The target is a DUF736 domain-containing protein from Brucella cytisi.

Target sequence: MAIIGSFSTNGNLISGAVRTLTVSMKARLLPIERTSRGAPDFRVMAGMAEVGAAWSSISNDGEHYISVKLDDPSFNAPINAALWPSETEGDYDLVWNRTKRDT

Starting nanobody, numbered sequentially along the chain: QVQLVQSGGGLVQAGGSLRLSCAASVRGLNVVRFGWYRQAPGKQRELVADIISDGGASYADSGKGRFTISRDNAKNTVYLQMNRLKPEDTAVYYCHALAIGPRIASAWGQGTQVTVSS

Predicted starting complex, target first:
Amino acid sequence: MAIIGSFSTNGNLISGAVRTLTVSMKARLLPIERTSRGAPDFRVMAGMAEVGAAWSSISNDGEHYISVKLDDPSFNAPINAALWPSETEGDYDLVWNRTKRDT
Amino acid sequence: QVQLVQSGGGLVQAGGSLRLSCAASVRGLNVVRFGWYRQAPGKQRELVADIISDGGASYADSGKGRFTISRDNAKNTVYLQMNRLKPEDTAVYYCHALAIGPRIASAWGQGTQVTVSS
Repeated sequence: MAIIGSFSTNGNLISGAVRTLTVSMKARLLPIERTSRGAPDFRVMAGMAEVGAAWSSISNDGEHYISVKLDDPSFNAPINAALWPSETEGDYDLVWNRTKRDT
Repeated sequence: QVQLVQSGGGLVQAGGSLRLSCAASVRGLNVVRFGWYRQAPGKQRELVADIISDGGASYADSGKGRFTISRDNAKNTVYLQMNRLKPEDTAVYYCHALAIGPRIASAWGQGTQVTVSS
């Protein structure tokens, strides 16, 4: 797995940056209203561009995290990652896993 | 930390109305989304209506046109106005809140029974 970003909470906003070999962007998670249980909790924005969606979730250990899918025509493939709390309260690491299992 | 307390359920005849309330107790957090869900016996919990902090709202087909979600941000309270109730609306209704501040947190309300008799 790899850390591909760093985010933090500030008031009502979750914002940060994503950095991979080919992606370097500041991003914000904006809450959106949903029509069904499976709909995203957030839209992911880089400036004016919608670059993904995110879902809030709770792990088996009771830890709150956010599942993130980044998907934009400029990407070779969608990036699936998760925001996990870091050691500092209010900070989150964007974690990418080469397999589909979290470890 | 988020705690939710619900009120306003009960028994009503078909065609009647009920208003559900759900008050959030938050400490250092802002509730960015409330949702109303329902669960009938033997069925999965389903979304009924959803509202974000700016007042943007959306509805599942089951209650569209009959149900209205609203929120009072000053009181951290969400409401569900249910009109023209049908026996099919009988379920336990739950509110859910997603809050953001020093941490991200969510919680469910305790549930309130809505029973619609024919």

Structures and outcomes alike are computed rather than measured, with each verdict on binding resting on how a predicted interface scores.

## Variant 1: N30T

The binder's N30, in CDR1, hydrogen bonds to target N12. Replacing it with threonine is predicted to be tolerated, without benefit, so the starting sequence remains the working design. T30 makes no steady contact with the target, which suggests that the original hydrogen bond contributes little.

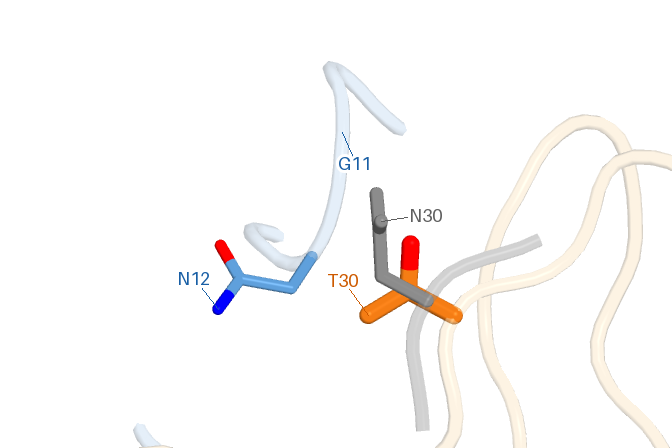
N30T beside target G11 and N12, with the old side chain in gray, the new one in orange and target residues in blue. Each close-up shows one of several predicted models, with close polar atoms joined by dashes; the text follows the consensus of the predictions, so the two can differ.

## Variant 2: R33M

R33, also in CDR1, forms a salt bridge with target D41 and hydrogen bonds to the target backbone at I32 and D41, despite lying near the like-charged target R34. Mutation to methionine is predicted to be severely damaging and is discarded. The variant cannot be placed reliably on the target, probably because methionine, although long and flexible, supplies neither the charge nor the hydrogen-bond donors.

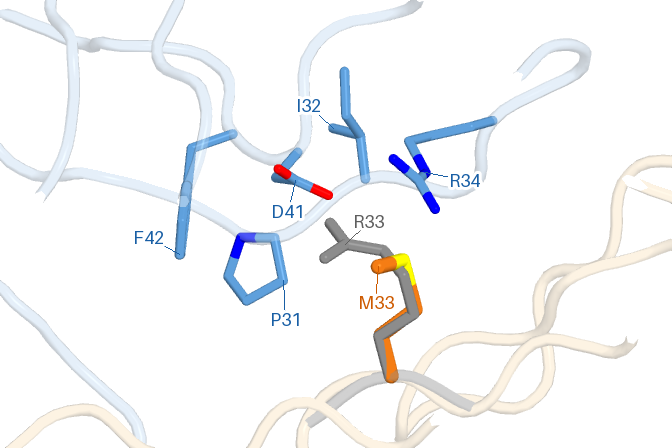
R33M laid onto the earlier design's pose, with target P31, I32, R34, D41 and F42.

## Variant 3: L98P

Proline replaces L98, a CDR3 residue that rests against target F42. The predicted effect is strongly negative, and leucine stays. No credible binding arrangement emerges. Proline may both reduce the hydrophobic contact and distort the start of CDR3, since its ring restricts the backbone and removes an amide hydrogen.

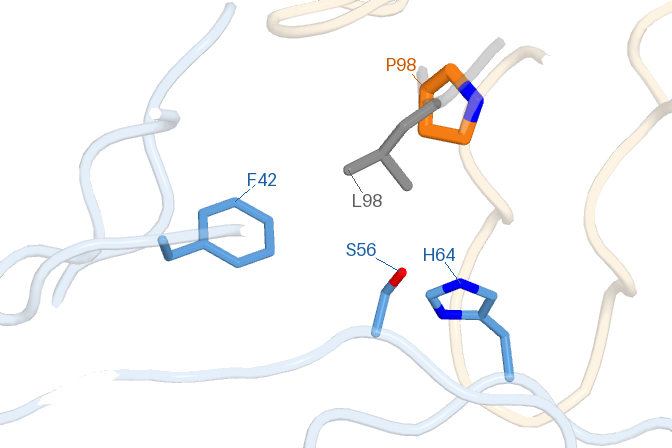
L98P superimposed on the earlier design's pose, near target F42, S56 and H64.

## Variant 4: A57H

A57 in CDR2 only grazes target E33. With histidine here, the nanobody is expected to be a stronger binder, and A57H enters the working design. H57 itself makes no more contact than alanine. Elsewhere, binder R33 gains packing against target R34 and binder L98 against target D41, while binder D50 loses its salt bridge to target R34. These mixed changes do not clearly explain the gain.

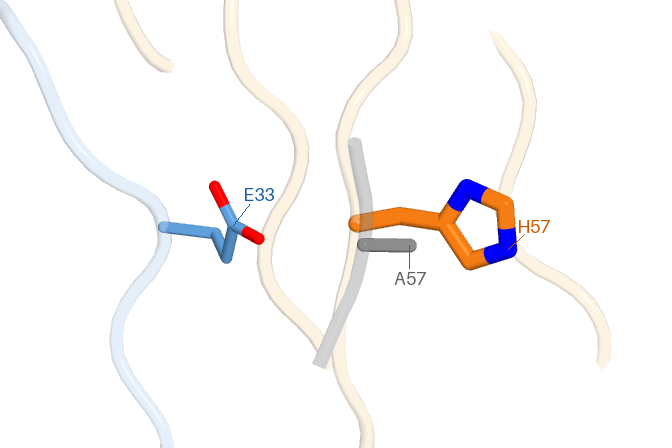
A57H next to target E33.

## Variant 5: R33T

Threonine replaces binder R33, which still pairs with target D41, bonds to the target backbone and lies against target R34. The mutation is predicted to impair binding greatly and is dropped. The model finds no dependable complex. Polarity alone appears insufficient here, as a short, neutral hydroxyl side chain has neither the reach nor the charge of arginine.

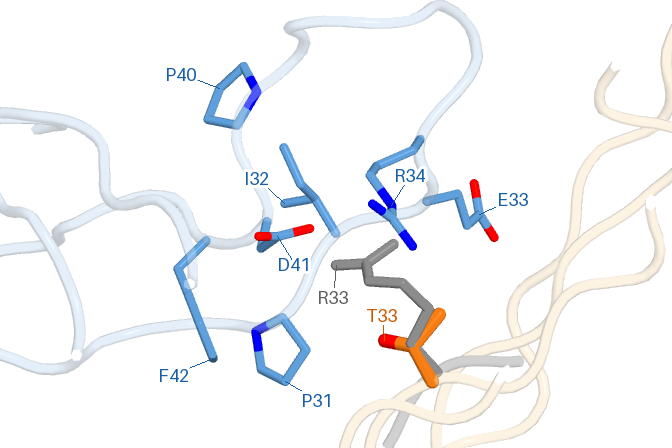
R33T with target residues P31 to R34 and P40 to F42.

## Variant 6: I104V

In CDR3, I104 nestles against target I14, I66 and Y92, and its backbone hydrogen bonds to Y92. Shortening it to valine is predicted to be harmful, so the working design keeps isoleucine. V104 preserves the hydrogen bond and the I66 contact but gives up packing with I14 and Y92, and binder L98 parts from target S56. In this background, the smaller side chain seems to cover the hydrophobic patch less well.

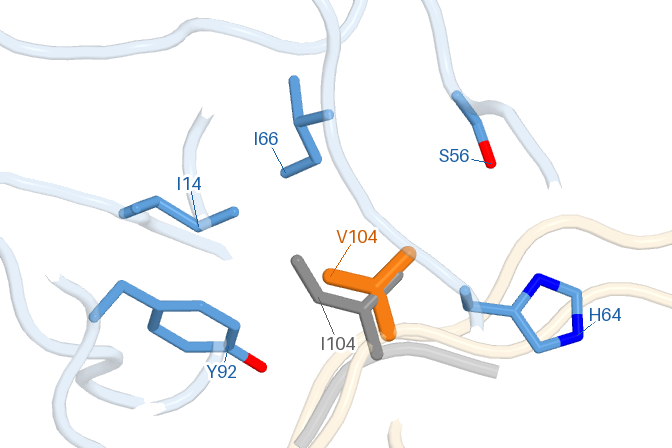
I104V among target I14, S56, H64, I66 and Y92.

## Variant 7: S58A

S58 in CDR2 sits against target E33 and hydrogen bonds to the backbone of target R34. Mutation to alanine is predicted to be advantageous and is carried forward with A57H. A58 only brushes target E33, R34 and T35, but binder D50 recovers its salt bridge with R34, while binder V32 loses contact with target P31. Removing the hydroxyl may let the neighbouring residues settle more favourably, outweighing the lost hydrogen bond.

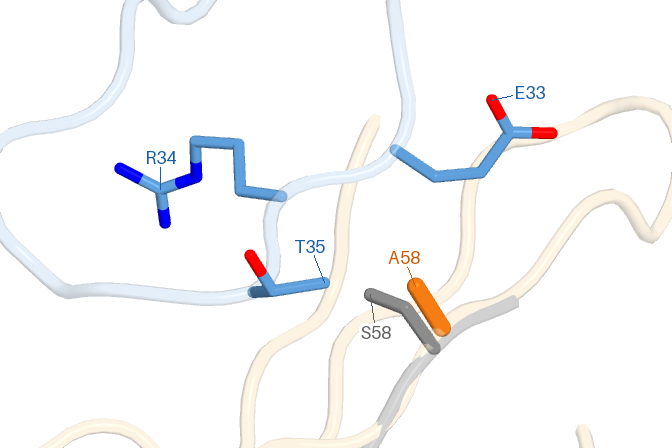
S58A alongside target E33, R34 and T35.

## Variant 8: R33K

Lysine takes the place of binder R33, which engages target D41, the backbone of I32 and the flank of R34. This variant is expected to be a weaker binder and is not adopted. K33 retains the salt bridge and the backbone hydrogen bonds but no longer packs against target R34. A long, positive side chain thus appears to preserve the binding arrangement, while arginine's broad, flat guanidinium group probably adds contact that an amine cannot.

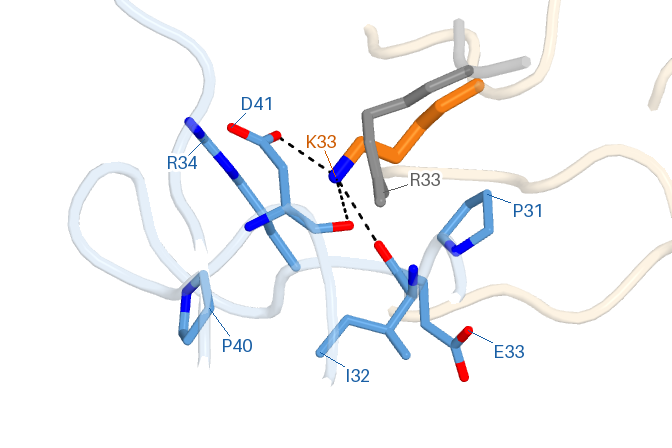
R33K facing target P31 to R34, P40 and D41.

## Variant 9: N30T

In the working design, binder N30 now makes only glancing contact with target G11 and N12. Threonine is predicted to be harmless but no better, and asparagine stays. T30 does pack against target N12 in this setting, although the contact is apparently too minor to matter.

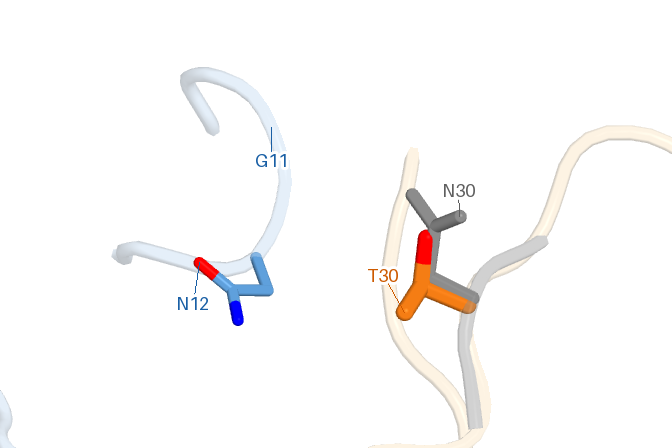
N30T near target G11 and N12.

## Variant 10: G56R

The binder's G56, in CDR2, scarcely reaches target E33. Introducing arginine is predicted to improve binding, and G56R joins A57H and S58A in the working design. R56 lies along target E33, forms a salt bridge with it and hydrogen bonds to the backbone of target P31. Binder I52 loses its packing with E33, while binder I100 gains contact with target T9 and F42. The likely benefit is a long, cationic side chain that reaches both an acidic group and a backbone carbonyl, much as binder R33 does.

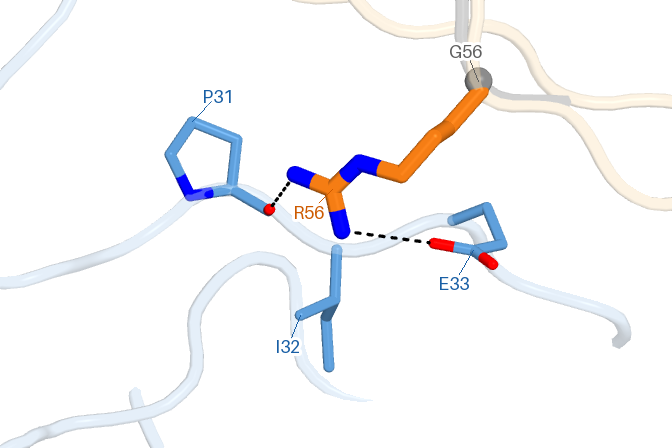
G56R beside target P31, I32 and E33.

## Variant 11: R33H

Binder R33, with its salt bridge to target D41 and its bonds to the target backbone, is changed to histidine. The predicted effect is large and negative, leaving the working design as it is. No trustworthy placement is found. Histidine can donate hydrogen bonds, but it is shorter than arginine and mostly uncharged at neutral pH, so it presumably cannot maintain this network.

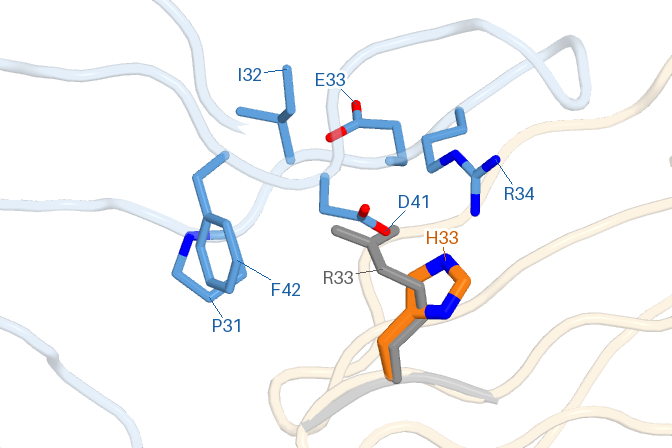
R33H laid onto the earlier design's pose, with target P31 to R34, D41 and F42.

## Variant 12: I104V

Binder I104 now contacts target H64, I66 and Y92, with its backbone still bonded to Y92. In this background valine is predicted to be tolerated, though it offers no gain and is not kept. V104 holds only its interactions with Y92. However, binder R103 picks up target P85 and the backbone of S86, and binder L98 meets target D41. These additions may offset the lost packing, which would explain the difference from variant 6.

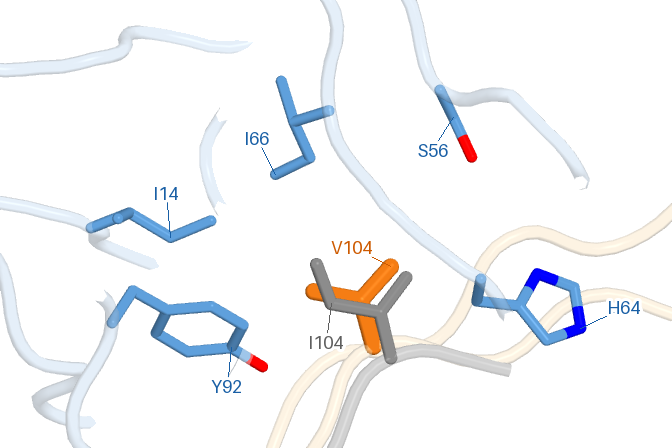
I104V with target I14, S56, H64, I66 and Y92.

## Variant 13: R103K

R103 in CDR3, which only skims target Y92, becomes lysine. The predicted effect is neutral, and arginine remains. K103 is just as peripheral, suggesting that the guanidinium group matters far less here than at binder position 33. Because both side chains are positive, the role of the charge is untested.

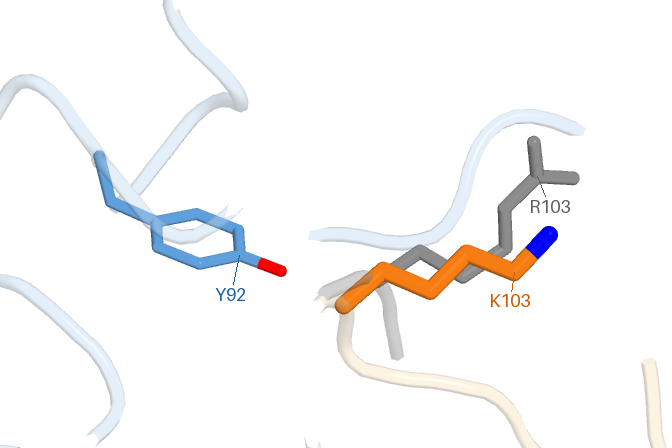
R103K next to target Y92.

## Variant 14: N30T

With G56R in place, binder N30 still lies at the fringe of target G11 and N12. Threonine is once more predicted to be tolerated without advantage, and the working design is unchanged. T30 rests against N12, as in variant 9. Agreement across three backgrounds suggests that these small polar residues are interchangeable here.

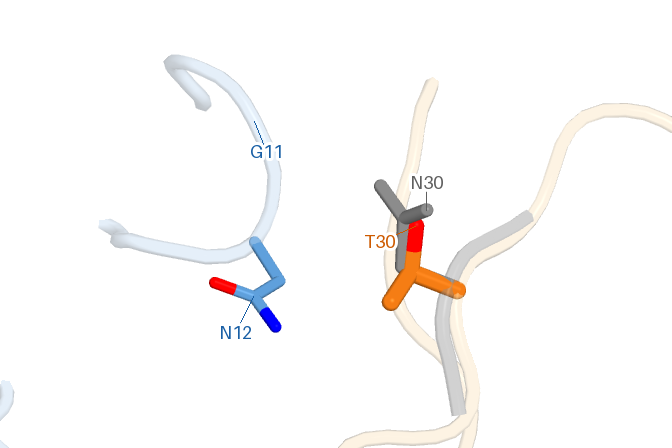
N30T alongside target G11 and N12.

## Variant 15: G101A

G101 in CDR3 hydrogen bonds through its backbone to target T9. Alanine is predicted to be neither helpful nor harmful, so glycine is retained. A101 loses that bond and only lightly meets target T9 and G11. Neighbouring binder I100 trades its packing with T9 for a backbone hydrogen bond to target Y92, so the loop may be exchanging interactions of similar worth.

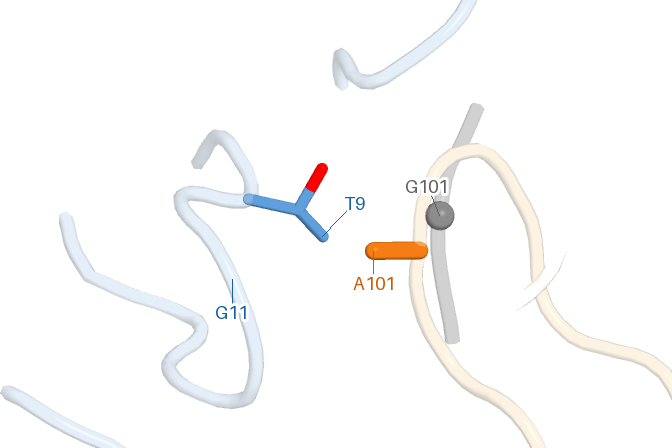
G101A near target T9 and G11.

## Variant 16: I52F

I52 in CDR2 fits against target P31 and I32. With phenylalanine here, the nanobody is expected to be a far weaker binder, and the mutation is rejected. The prediction yields no reliable complex from which to read contacts. A plausible cause is that the large, rigid ring cannot fit where CDR2 meets this stretch of the target.

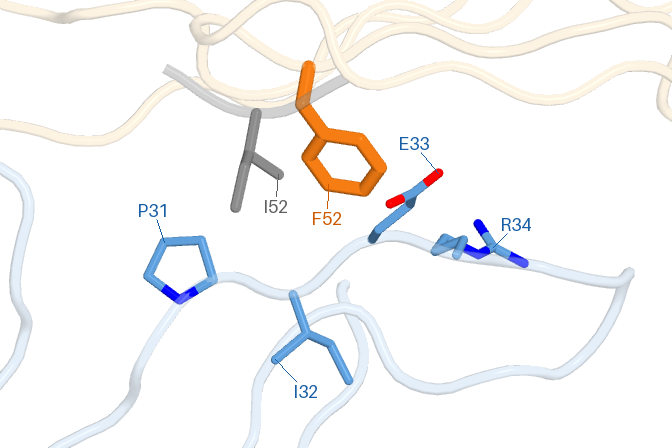
I52F superimposed on the earlier design's pose, with target P31, I32, E33 and R34.

## Variant 17: I104L

Leucine replaces binder I104, which lies against target H64, I66 and Y92. The exchange is predicted to be harmless, with no gain to carry forward. L104 reproduces this packing and the backbone hydrogen bond to Y92, so the patch seems to accept either branching pattern in an aliphatic side chain of this size.

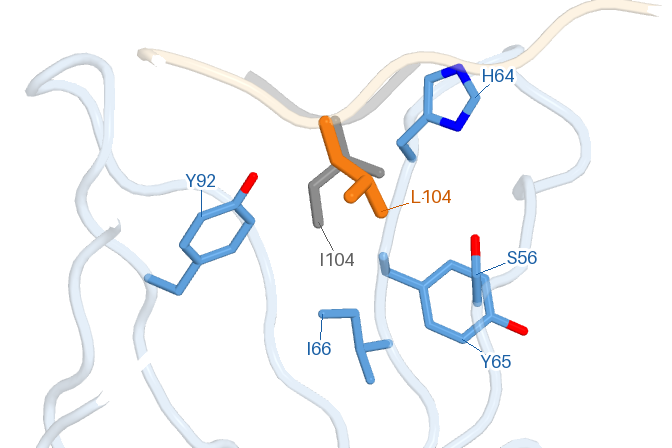
I104L among target S56, H64, Y65, I66 and Y92.

## What the predictions favour

The best design overall is variant 10, which combines G56R, A57H and S58A, all in CDR2. It is expected to be a much stronger binder than the starting nanobody.

Final sequence: QVQLVQSGGGLVQAGGSLRLSCAASVRGLNVVRFGWYRQAPGKQRELVADIISDGRHAYADSGKGRFTISRDNAKNTVYLQMNRLKPEDTAVYYCHALAIGPRIASAWGQGTQVTVSS

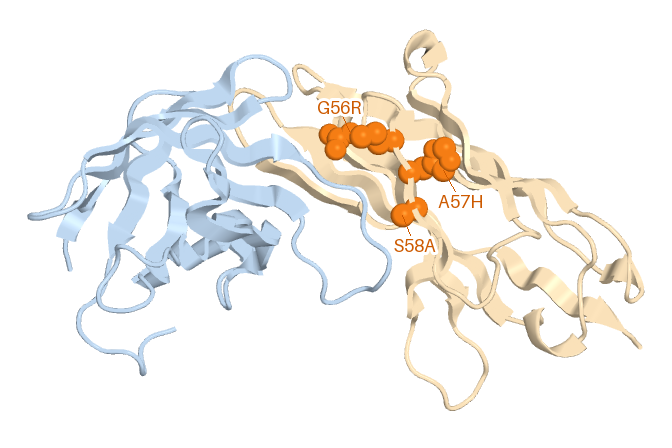
The final complex, with the target in pale blue, the binder in pale orange and the side chains changed by G56R, A57H and S58A as orange spheres.

The predictions favour a binder that serves two surfaces. The first is largely polar, comprising target P31 to R37 together with D41. It calls for arginine at binder position 33 to pair with D41 and bond to the target backbone, and it rewards another arginine at binder position 56, opposite target E33. Nearby, the binder is predicted to do better with histidine than alanine at 57, for unclear reasons, with alanine than serine at 58, and with isoleucine than phenylalanine at 52. Binder D50 and the framework residues Y37, R45 and L47 also hold the target loop from R34 to R37, although no variant tests them.

The second surface is more hydrophobic and is met by CDR3, where binder L98, I100 and I104 cover target I14, F42, H64, I66 and Y92, supported by hydrogen bonds from the binder's backbone. Aliphatic side chains suit it in the models. Isoleucine and leucine serve about equally at binder position 104, whereas valine is tolerated in one background and damaging in another. Conservative mutations at binder positions 30, 101 and 103 make little predicted difference.

Above all, the predictions argue against losing the long, positive side chain at binder position 33, placing a bulky aromatic ring at 52, or introducing proline at 98.